A nanobody against a DUF1488 domain-containing protein

Let's begin with the surface the nanobody covers. Our target is a DUF1488 domain-containing protein from Burkholderiaceae, and the site is mostly helical, with leucines lying among charged and polar side chains and stretches of loop alongside.

The target sequence is: MPLPSIYLTAPMASTDSEIWFSAFGFGWGYAAYALTPDTLREHLGAADTSHRQLLLAFELNRQRILRAVALCPLPLDGERVTLLPSDL

The starting nanobody is: EVQLVESGGGLVQPGGSLTLSCAASGFTFSTYAMAWYRQAPGKKRELVAGINTDGNTLYADSVKGRFTISRDNAKNSVYLQMNSLRAEDTAVYYCAAKDPYSYSTSNVSDYWGQGTLVTVSS

Backbone model:
């Protein structure tokens, strides 16, 4: 069974210090996602909630985040989905 | 040809220390974030520590306070100082170079070493 080709967009930090990104791929679809500062600190290794630390945590865990996205059902309503620690 | 060569793994008793080294060649080392990952038998590869190009570091919770990552751009090398080692630190440790411009699941721009084994056992 071939793996889907899914891409993550570049992450951005929101004014509330969430990390926002999207995923897309041929044969898969498109969806918007968020990671909370607490998830990035407690599960992905960020030392604090500064944007630099949150973005580094995202980048060093990109494959793990992508796997979590690929295993979740696509959201049907187009709203941004917050990834939970249980999804990682 | 790009190469990342890990060294410094071995057998150590609990509470001991090891320093892992990763020598890089074949690419512009100073423009890549560098990281150490590890994989224990039957487990997924996990992030241990990372260091970006401006020296900011990041650690998995399981190693904070015990491990220190550093880099030396003049020697094209990244290091992992591991102190207070525990049995659960037993794994193959991999050095990786993370292309900051890659947004693909294929990660064709990332580079990986072959790994060095660390065994923590009485």
């Amino acid at each position: 069974m071939p793996l889907p080709s899914i891409y993550l967009t570049a992450p951005m930090a929101s004014t509330d210090s969430e990390i926002w990104f999207s995923a897309f791929g041929f044969g898969w679809g498109y969806a918007a996602y968020a990671l909370t500062p607490d998830t990035l600190r407690e599960h992905l290794g960020a030392a604090d909630t500064s944007h630099r630390q949150l973005l580094l945590a995202f980048e060093l865990n990109r494959q793990r985040i992508l796997r979590a996205v690929a295993l979740c059902p696509l959201p049907l309503d187009g709203e941004r989905v917050t990834l939970l620690p249980s999804d990682l | 040809e790009v190469q990342l060569v890990e060294s410094g793994g071995g057998l150590v008793q609990p509470g001991g220390s090891l320093t892992l080294s990763c020598a890089a060649s074949g690419f512009t080392f100073s423009t890549y974030a560098m990281a150490w990952y590890r994989q224990a038998p039957g487990k997924k590869r996990e992030l241990v520590a990372g260091i970006n190009t401006d020296g900011n570091t990041l650690y998995a919770d399981s190693v904070k306070g015990r491990f220190t990552i550093s880099r030396d751009n003049a020697k094209n090398s990244v290091y992992l100082q591991m102190n207070s080692l525990r049995a659960e630190d037993t794994a193959v440790y991999y050095c990786a170079a993370k292309d900051p411009y890659s947004y693909s699941t294929s990660n064709v721009s990332d580079y990986w070493g072959q790994g060095t084994l660390v065994t923590v056992s009485s």

Numbering runs sequentially along each chain and follows no antibody scheme. Every structure here is modelled, and every effect on binding is predicted from those models, not measured.

At the start, the binder's framework L47, CDR2 L58 and CDR3 K98 gather around target L60, whose backbone hydrogen-bonds to framework Y37. In CDR2, D54 forms a salt bridge with target R52. Each design edits the binder and is compared with the reference, the best design so far, which is initially this starting nanobody.

We begin with L58V + Y103S + T105S, and computed binding goes down. In the reference, binder L58 lies against target G45, A46, L56, A57 and L60, while binder Y103 meets target A10. Smaller side chains may cover less surface, but the new complex is too uncertain to confirm that.

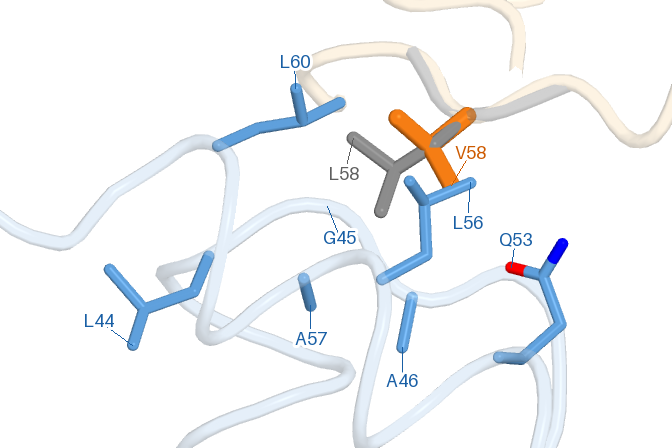
L58V is overlaid on the reference pose near target G45, L56 and L60, with the old side chain gray, the new one orange and target residues blue. Throughout, dashed lines are the polar contacts of just the one model drawn; some don't hold up in repeat predictions, and the text doesn't count them.

With A35I + L58I + S104T, computed binding also goes down. A35 in CDR1 only grazes target L60, and S104 in CDR3 has no steady partner. All three new side chains branch near the backbone, which could be awkward to accommodate, though the model cannot place this binder reliably.

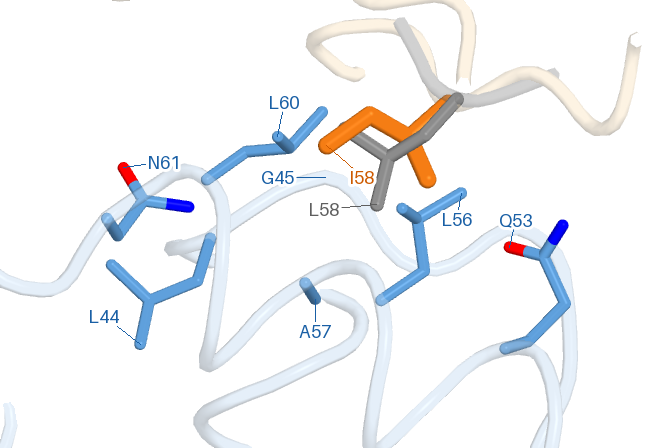
L58I is shown beside target G45, L56, A57 and L60.

A35L + G50I + Y59F sends computed binding far down. Binder A35 and G50 are tiny residues just within reach of target L60, and binder Y59 brushes target G45. No dependable pose emerges, but crowding near L60 is plausible: a light contact need not mean spare room.

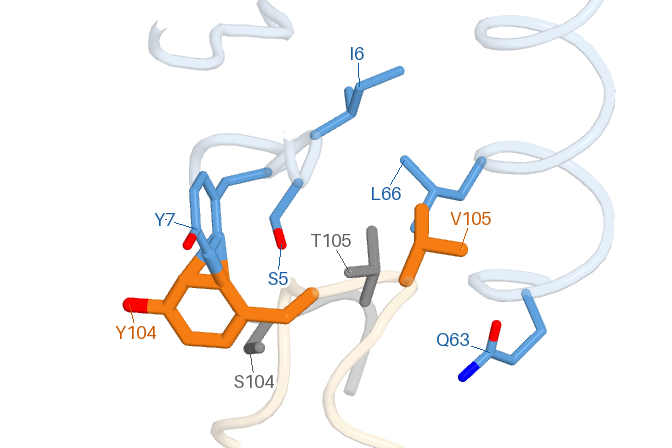
G50I and Y59F are overlaid on the reference pose by target G45, L56 and L60.

Next is G50M + D54W + T57M, all in CDR2, and computed binding drops sharply. Tryptophan cannot keep the salt bridge to target R52, and methionine adds bulk near target L60. Binder T57 bonds to target Q53 through its backbone, so that edit is hard to judge without a trustworthy structure.

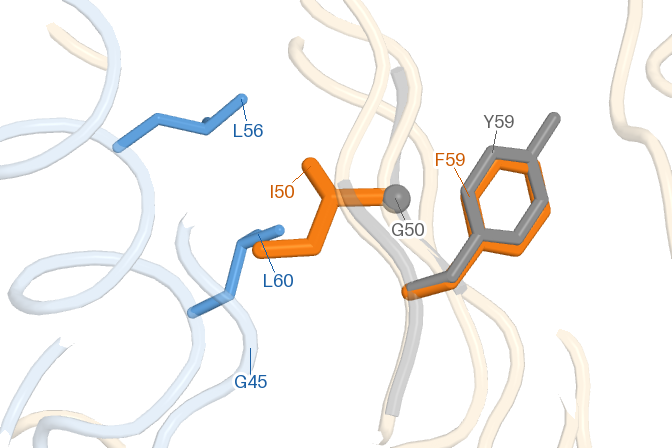
G50I and Y59F are overlaid on the reference pose by target G45, L56 and L60.



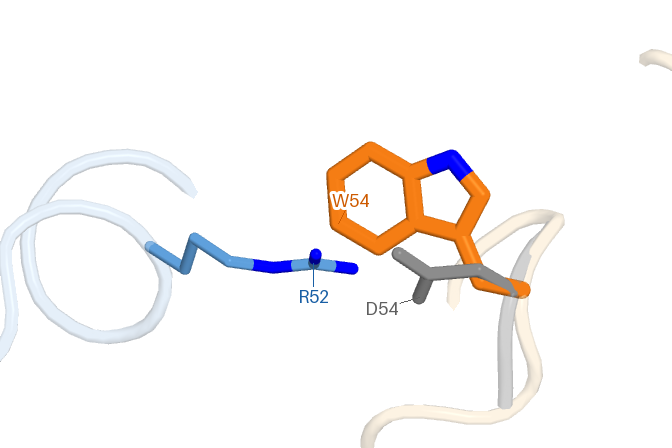
D54W is overlaid on the reference pose next to target R52.

For A35P + L58N + Y103F, computed binding goes a long way down. Asparagine puts a polar amide where leucine meets target L56 and L60, and proline removes a backbone hydrogen-bond donor. Either could hurt, but the binder's placement is unresolved.

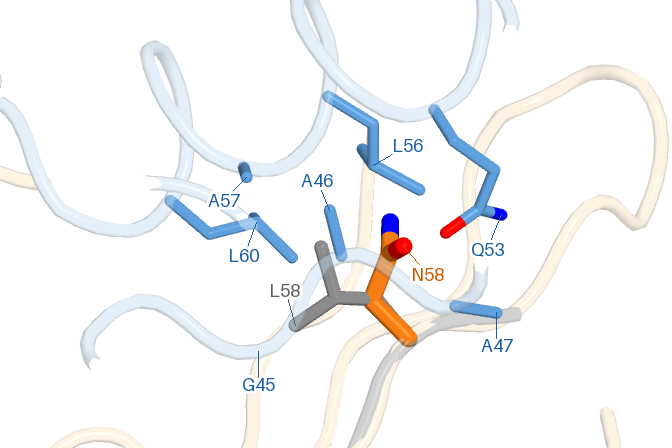
L58N is overlaid on the reference pose among target G45, L56 and L60.

L58M + Y59I + Y103E brings computed binding down. Methionine keeps binder position 58 hydrophobic but is more flexible, while glutamate replaces the ring against target A10 with a charge. With the pose in doubt, we cannot divide the blame.

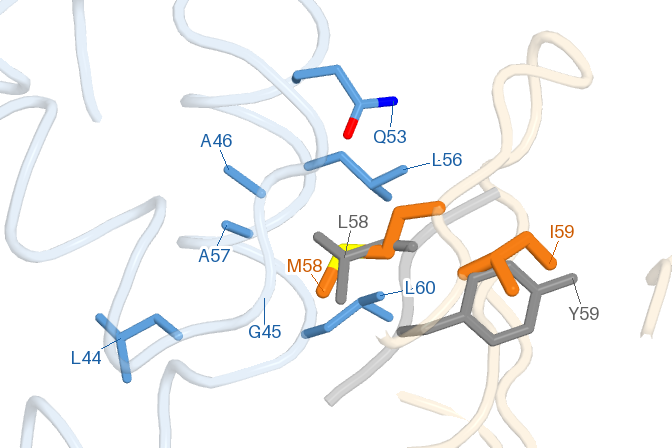
L58M and Y59I appear with target G45, A46, L56 and L60.

Now take A33L + L58V + K98R: computed binding goes up. In CDR1, A33 has no steady contact, whereas leucine reaches target L56 and E59. In CDR3, arginine trades lysine's contact with target L60 for a salt bridge to target E59, although it also rests against the like-charged target R62. Valine at 58 keeps target G45, L56 and L60 but gives up A46 and A57. Binder N56, unedited, gains a hydrogen bond to target Q53 and contact with target L56.

The added hydrophobic cover and charge pair plausibly explain the gain, though neither is tested alone. Notice that L58V has now accompanied both a fall and a rise. All three edits carry forward into the new reference.

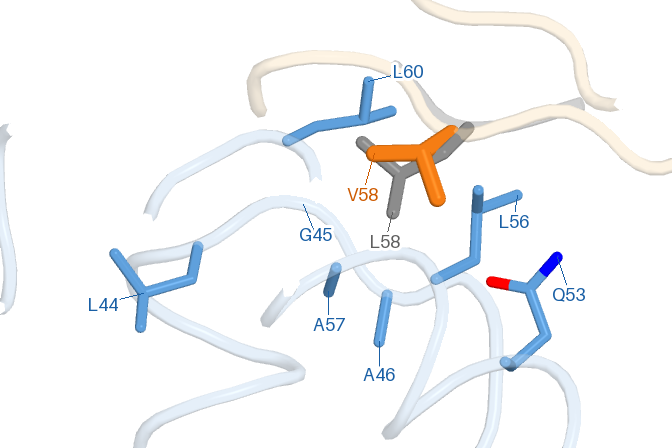
L58V is shown with target G45, A46, L56, A57 and L60.

With N52I + D54W + V108N, computed binding falls steeply. In the reference, binder N52 touches target L56, binder D54 pairs with target R52, and binder V108 has no regular partner. Losing the charge pair is a likely cost, although the new arrangement is uncertain.

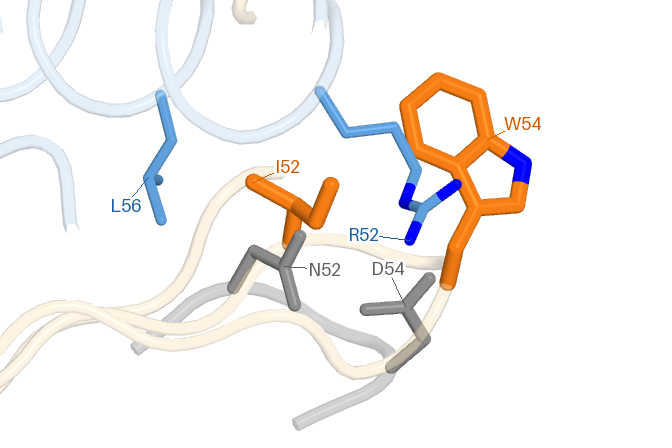
N52I and D54W are shown near target R52 and L56.

L33I + Y59R + T105Y moves computed binding up. In CDR3, threonine touches only target Y7, while tyrosine spreads across target Y7, T9 and F24, a partly aromatic patch that should suit a broad ring. Isoleucine at 33 keeps target L56 and exchanges E59 for L60, a more natural partner for a hydrocarbon side chain. Binder position 59 now hydrogen-bonds to target G45, but backbone to backbone, so we cannot credit arginine's charge.

The neighbours adjust too. Binder A35 settles against target L60, and binder N56 shifts from target L56 toward Q53 and the backbone of R52. Binder V58 loses its packing with target L60, as does binder R98 with target R62. This design becomes the reference, with all three edits kept.

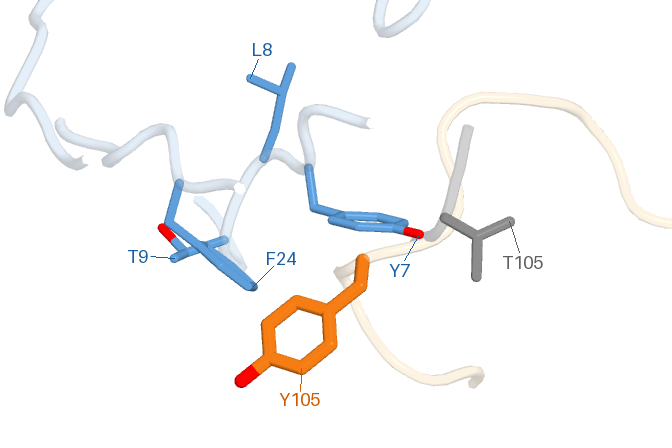
T105Y is shown with target Y7, T9 and F24, the old binder overlaid on the new pose.

I33V + N52F + N56S takes computed binding far down. Valine shortens the side chain spanning target L56 and L60, and phenylalanine adds bulk beside that same L56. Serine may be too short for asparagine's hydrogen bonds to target R52 and Q53, though we have no reliable pose to check.

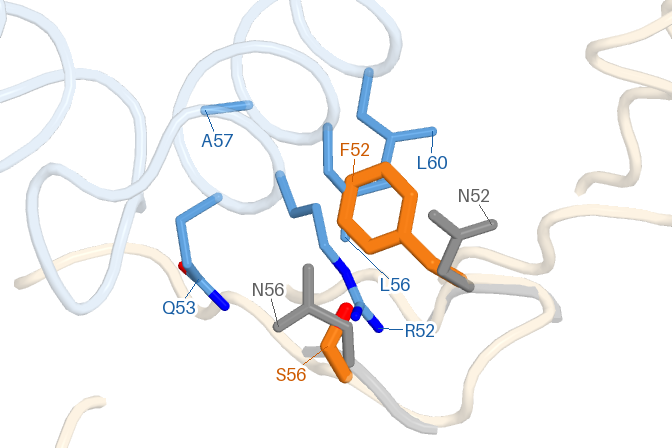
N56S and N52F are overlaid on the reference pose near target R52, Q53 and L56.

Under R59E + R98E + N107F, computed binding plunges. Glutamate at binder position 98 would face the like-charged target E59. In CDR3, N107 hydrogen-bonds to the backbones of target I6 and Q63 and touches target L66, and phenylalanine lacks its polar side chain. Both are plausible costs, but the model settles on no clear arrangement.

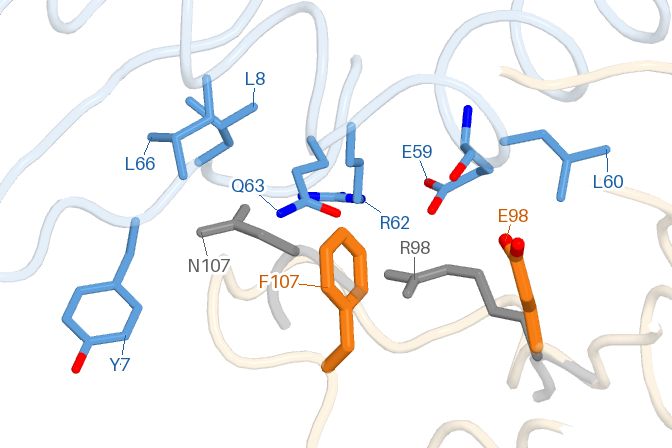
N107F and R98E are overlaid on the reference pose by target E59, R62, Q63 and L66.

The design I33V + R59Y + R98G lowers computed binding greatly. Glycine removes the salt bridge to target E59, and valine offers the target's leucines less surface. Tyrosine simply restores the starting residue at binder position 59. The new contacts cannot be read with confidence.

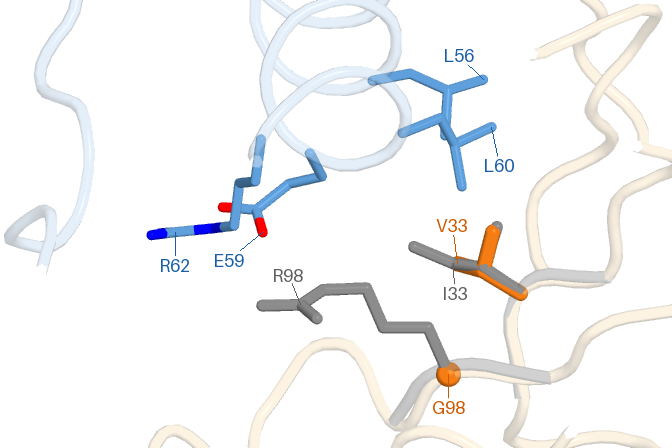
I33V and R98G are overlaid on the reference pose beside target L56, E59, L60 and R62.

With T57S + S104N + N107L, computed binding goes down. Serine keeps the backbone hydrogen bond to target Q53, and binder position 104 still has no steady partner. Leucine at 107, however, loses target I6, Q63 and L66. Binder Y105 also leaves its patch, while binder V108 picks up target Q63. This suggests that N107 helps hold CDR3 in place.

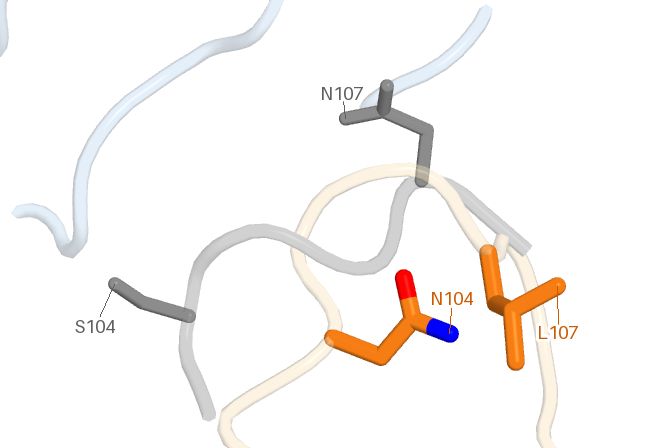
N107L and S104N are shown with the old binder overlaid on the new pose and no target residue near enough to draw.

A35K + N56S + N107A drives computed binding sharply down. Lysine brings a long, charged side chain to where alanine meets the hydrophobic target L60, and two hydrogen-bonding amides disappear from the binder. Any of these could matter, and the pose is too doubtful to say which.

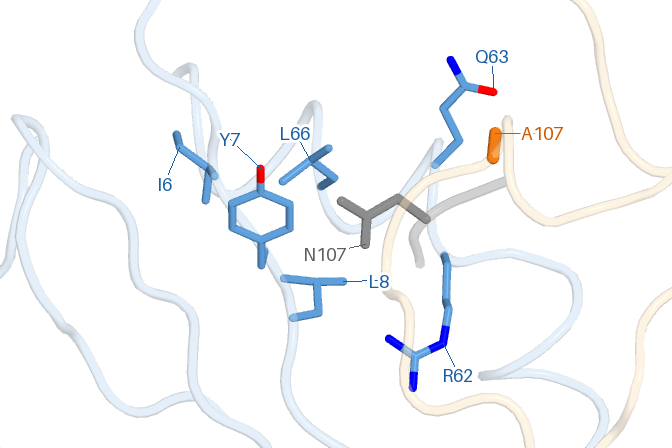
N107A is overlaid on the reference pose near target I6, Q63 and L66.

For D54E + R98N + Y105L, computed binding is far lower. Glutamate preserves the salt bridge to target R52, but asparagine loses the one to target E59, and leucine retains only Y7 of the target patch. Binder N56 loses both hydrogen bonds, and binder A35 leaves target L60. Keeping one charge pair apparently cannot offset all this.

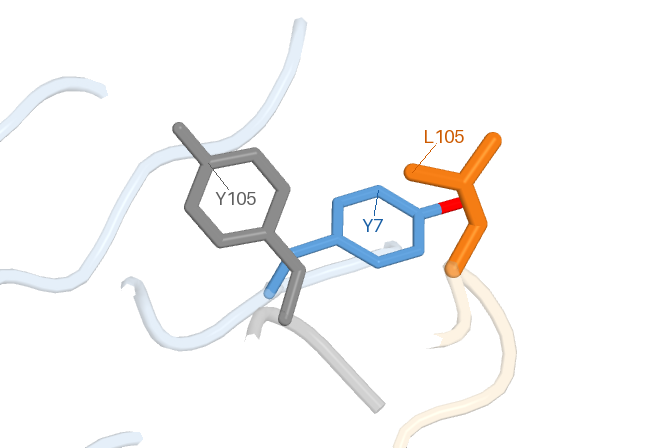
Y105L is shown beside target Y7, the old binder overlaid on the new pose.

N56H + R98W + V108N pushes computed binding a long way down. Histidine touches target R52 without asparagine's hydrogen bonds, and tryptophan leans on target R62 with no bridge to E59. Binder position 108 still only skims target Q63. Binder N107 trades its bond to target Q63 for one to L8, and packing with target T9 and L60 thins. Bulk seems a poor substitute for matched polar contacts here.

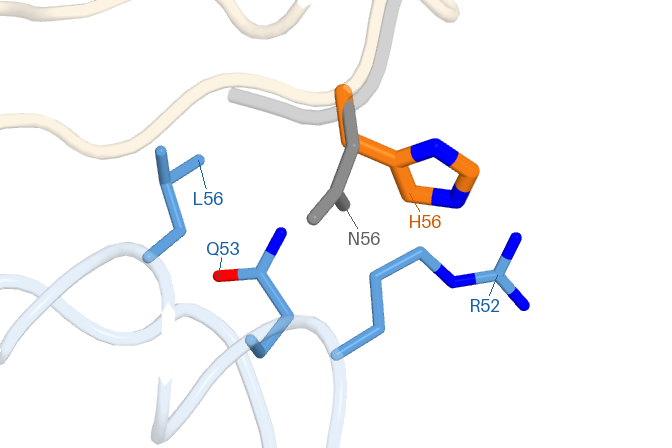
N56H appears with target R52, Q53 and L56.

With D54G + Y105S + N107G, computed binding drops heavily. The bridge to target R52 disappears, and serine merely brushes target L8 where tyrosine covers a whole patch. Glycine at 107 keeps the backbone bond to target Q63, which needs no side chain, but loses target I6 and L66. Binder N56 loses part of its hold as well, so both CDR2 and CDR3 appear loosened.

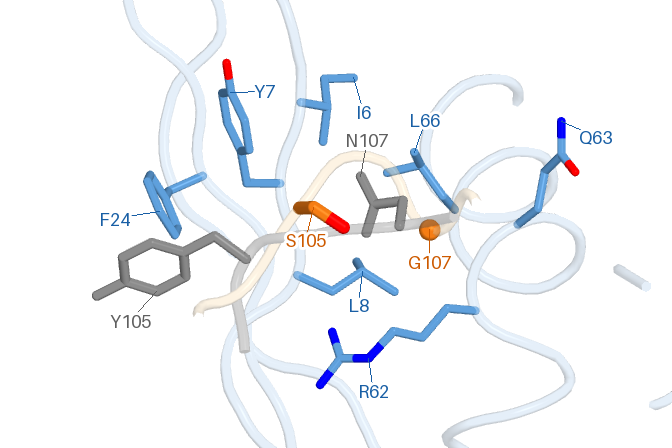
N107G and Y105S are shown with target I6, Y7, L8, F24 and Q63.

I33V + D54Q + N56K sends computed binding far down. Glutamine removes the negative charge facing target R52, and lysine adds a positive one nearby, so attraction may turn into repulsion. Valine also trims the side chain facing target L56 and L60. The model offers no firm placement to test this reading.

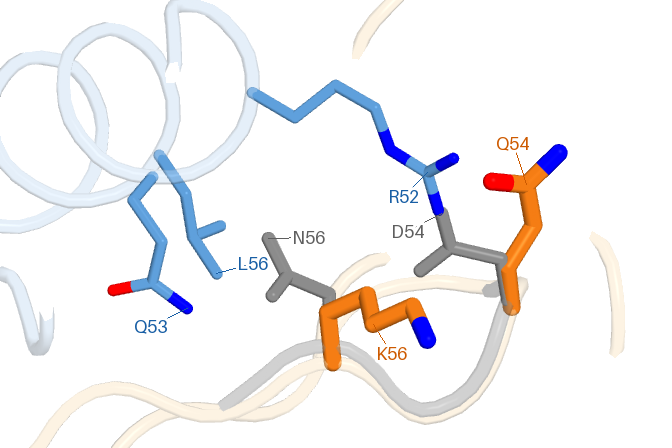
N56K and D54Q are overlaid on the reference pose by target R52, Q53 and L56.

The best design overall is therefore the starting nanobody with A33I + L58V + Y59R + K98R + T105Y. Its computed binding is far above the start's, and its predicted interface is moderately confident.

Its sequence is: EVQLVESGGGLVQPGGSLTLSCAASGFTFSTYIMAWYRQAPGKKRELVAGINTDGNTVRADSVKGRFTISRDNAKNSVYLQMNSLRAEDTAVYYCAARDPYSYSYSNVSDYWGQGTLVTVSS

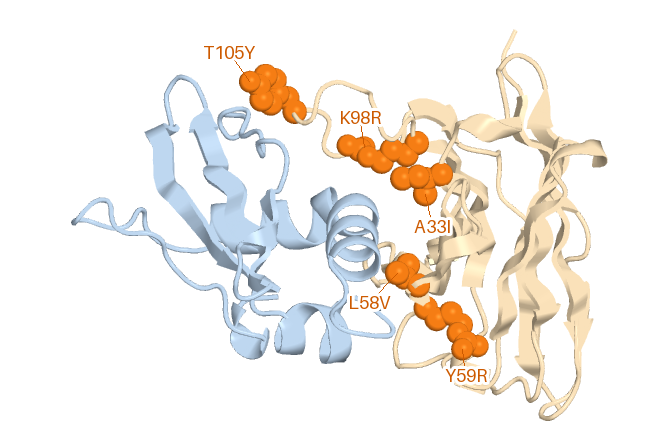
The whole final complex is shown with the target pale blue, the binder pale orange and side chains that differ from the start as orange spheres.

So what does this target want from a binder? The predictions favor hydrophobic cover over target L56 and L60, supplied by binder I33, L47 and V58, with small residues at binder positions 35 and 50. Around that centre they favor complementary charges: an acid at binder position 54 for target R52, and arginine at 98 for target E59. They also favor tyrosine at binder position 105 across target Y7, T9 and F24, and hydrogen-bonding asparagines at 56, for target R52 and Q53, and at 107, for target I6 and Q63. Framework Y37 and R45 and the backbones of binder T57 and R59 add further hydrogen bonds.

The predictions disfavor designs that put bulk or charge at binder position 35, enlarge position 50, break either salt bridge, shrink Y105, or replace N56 or N107. Since these edits come in groups, each preference is an inference from combinations, and real binding remains unmeasured.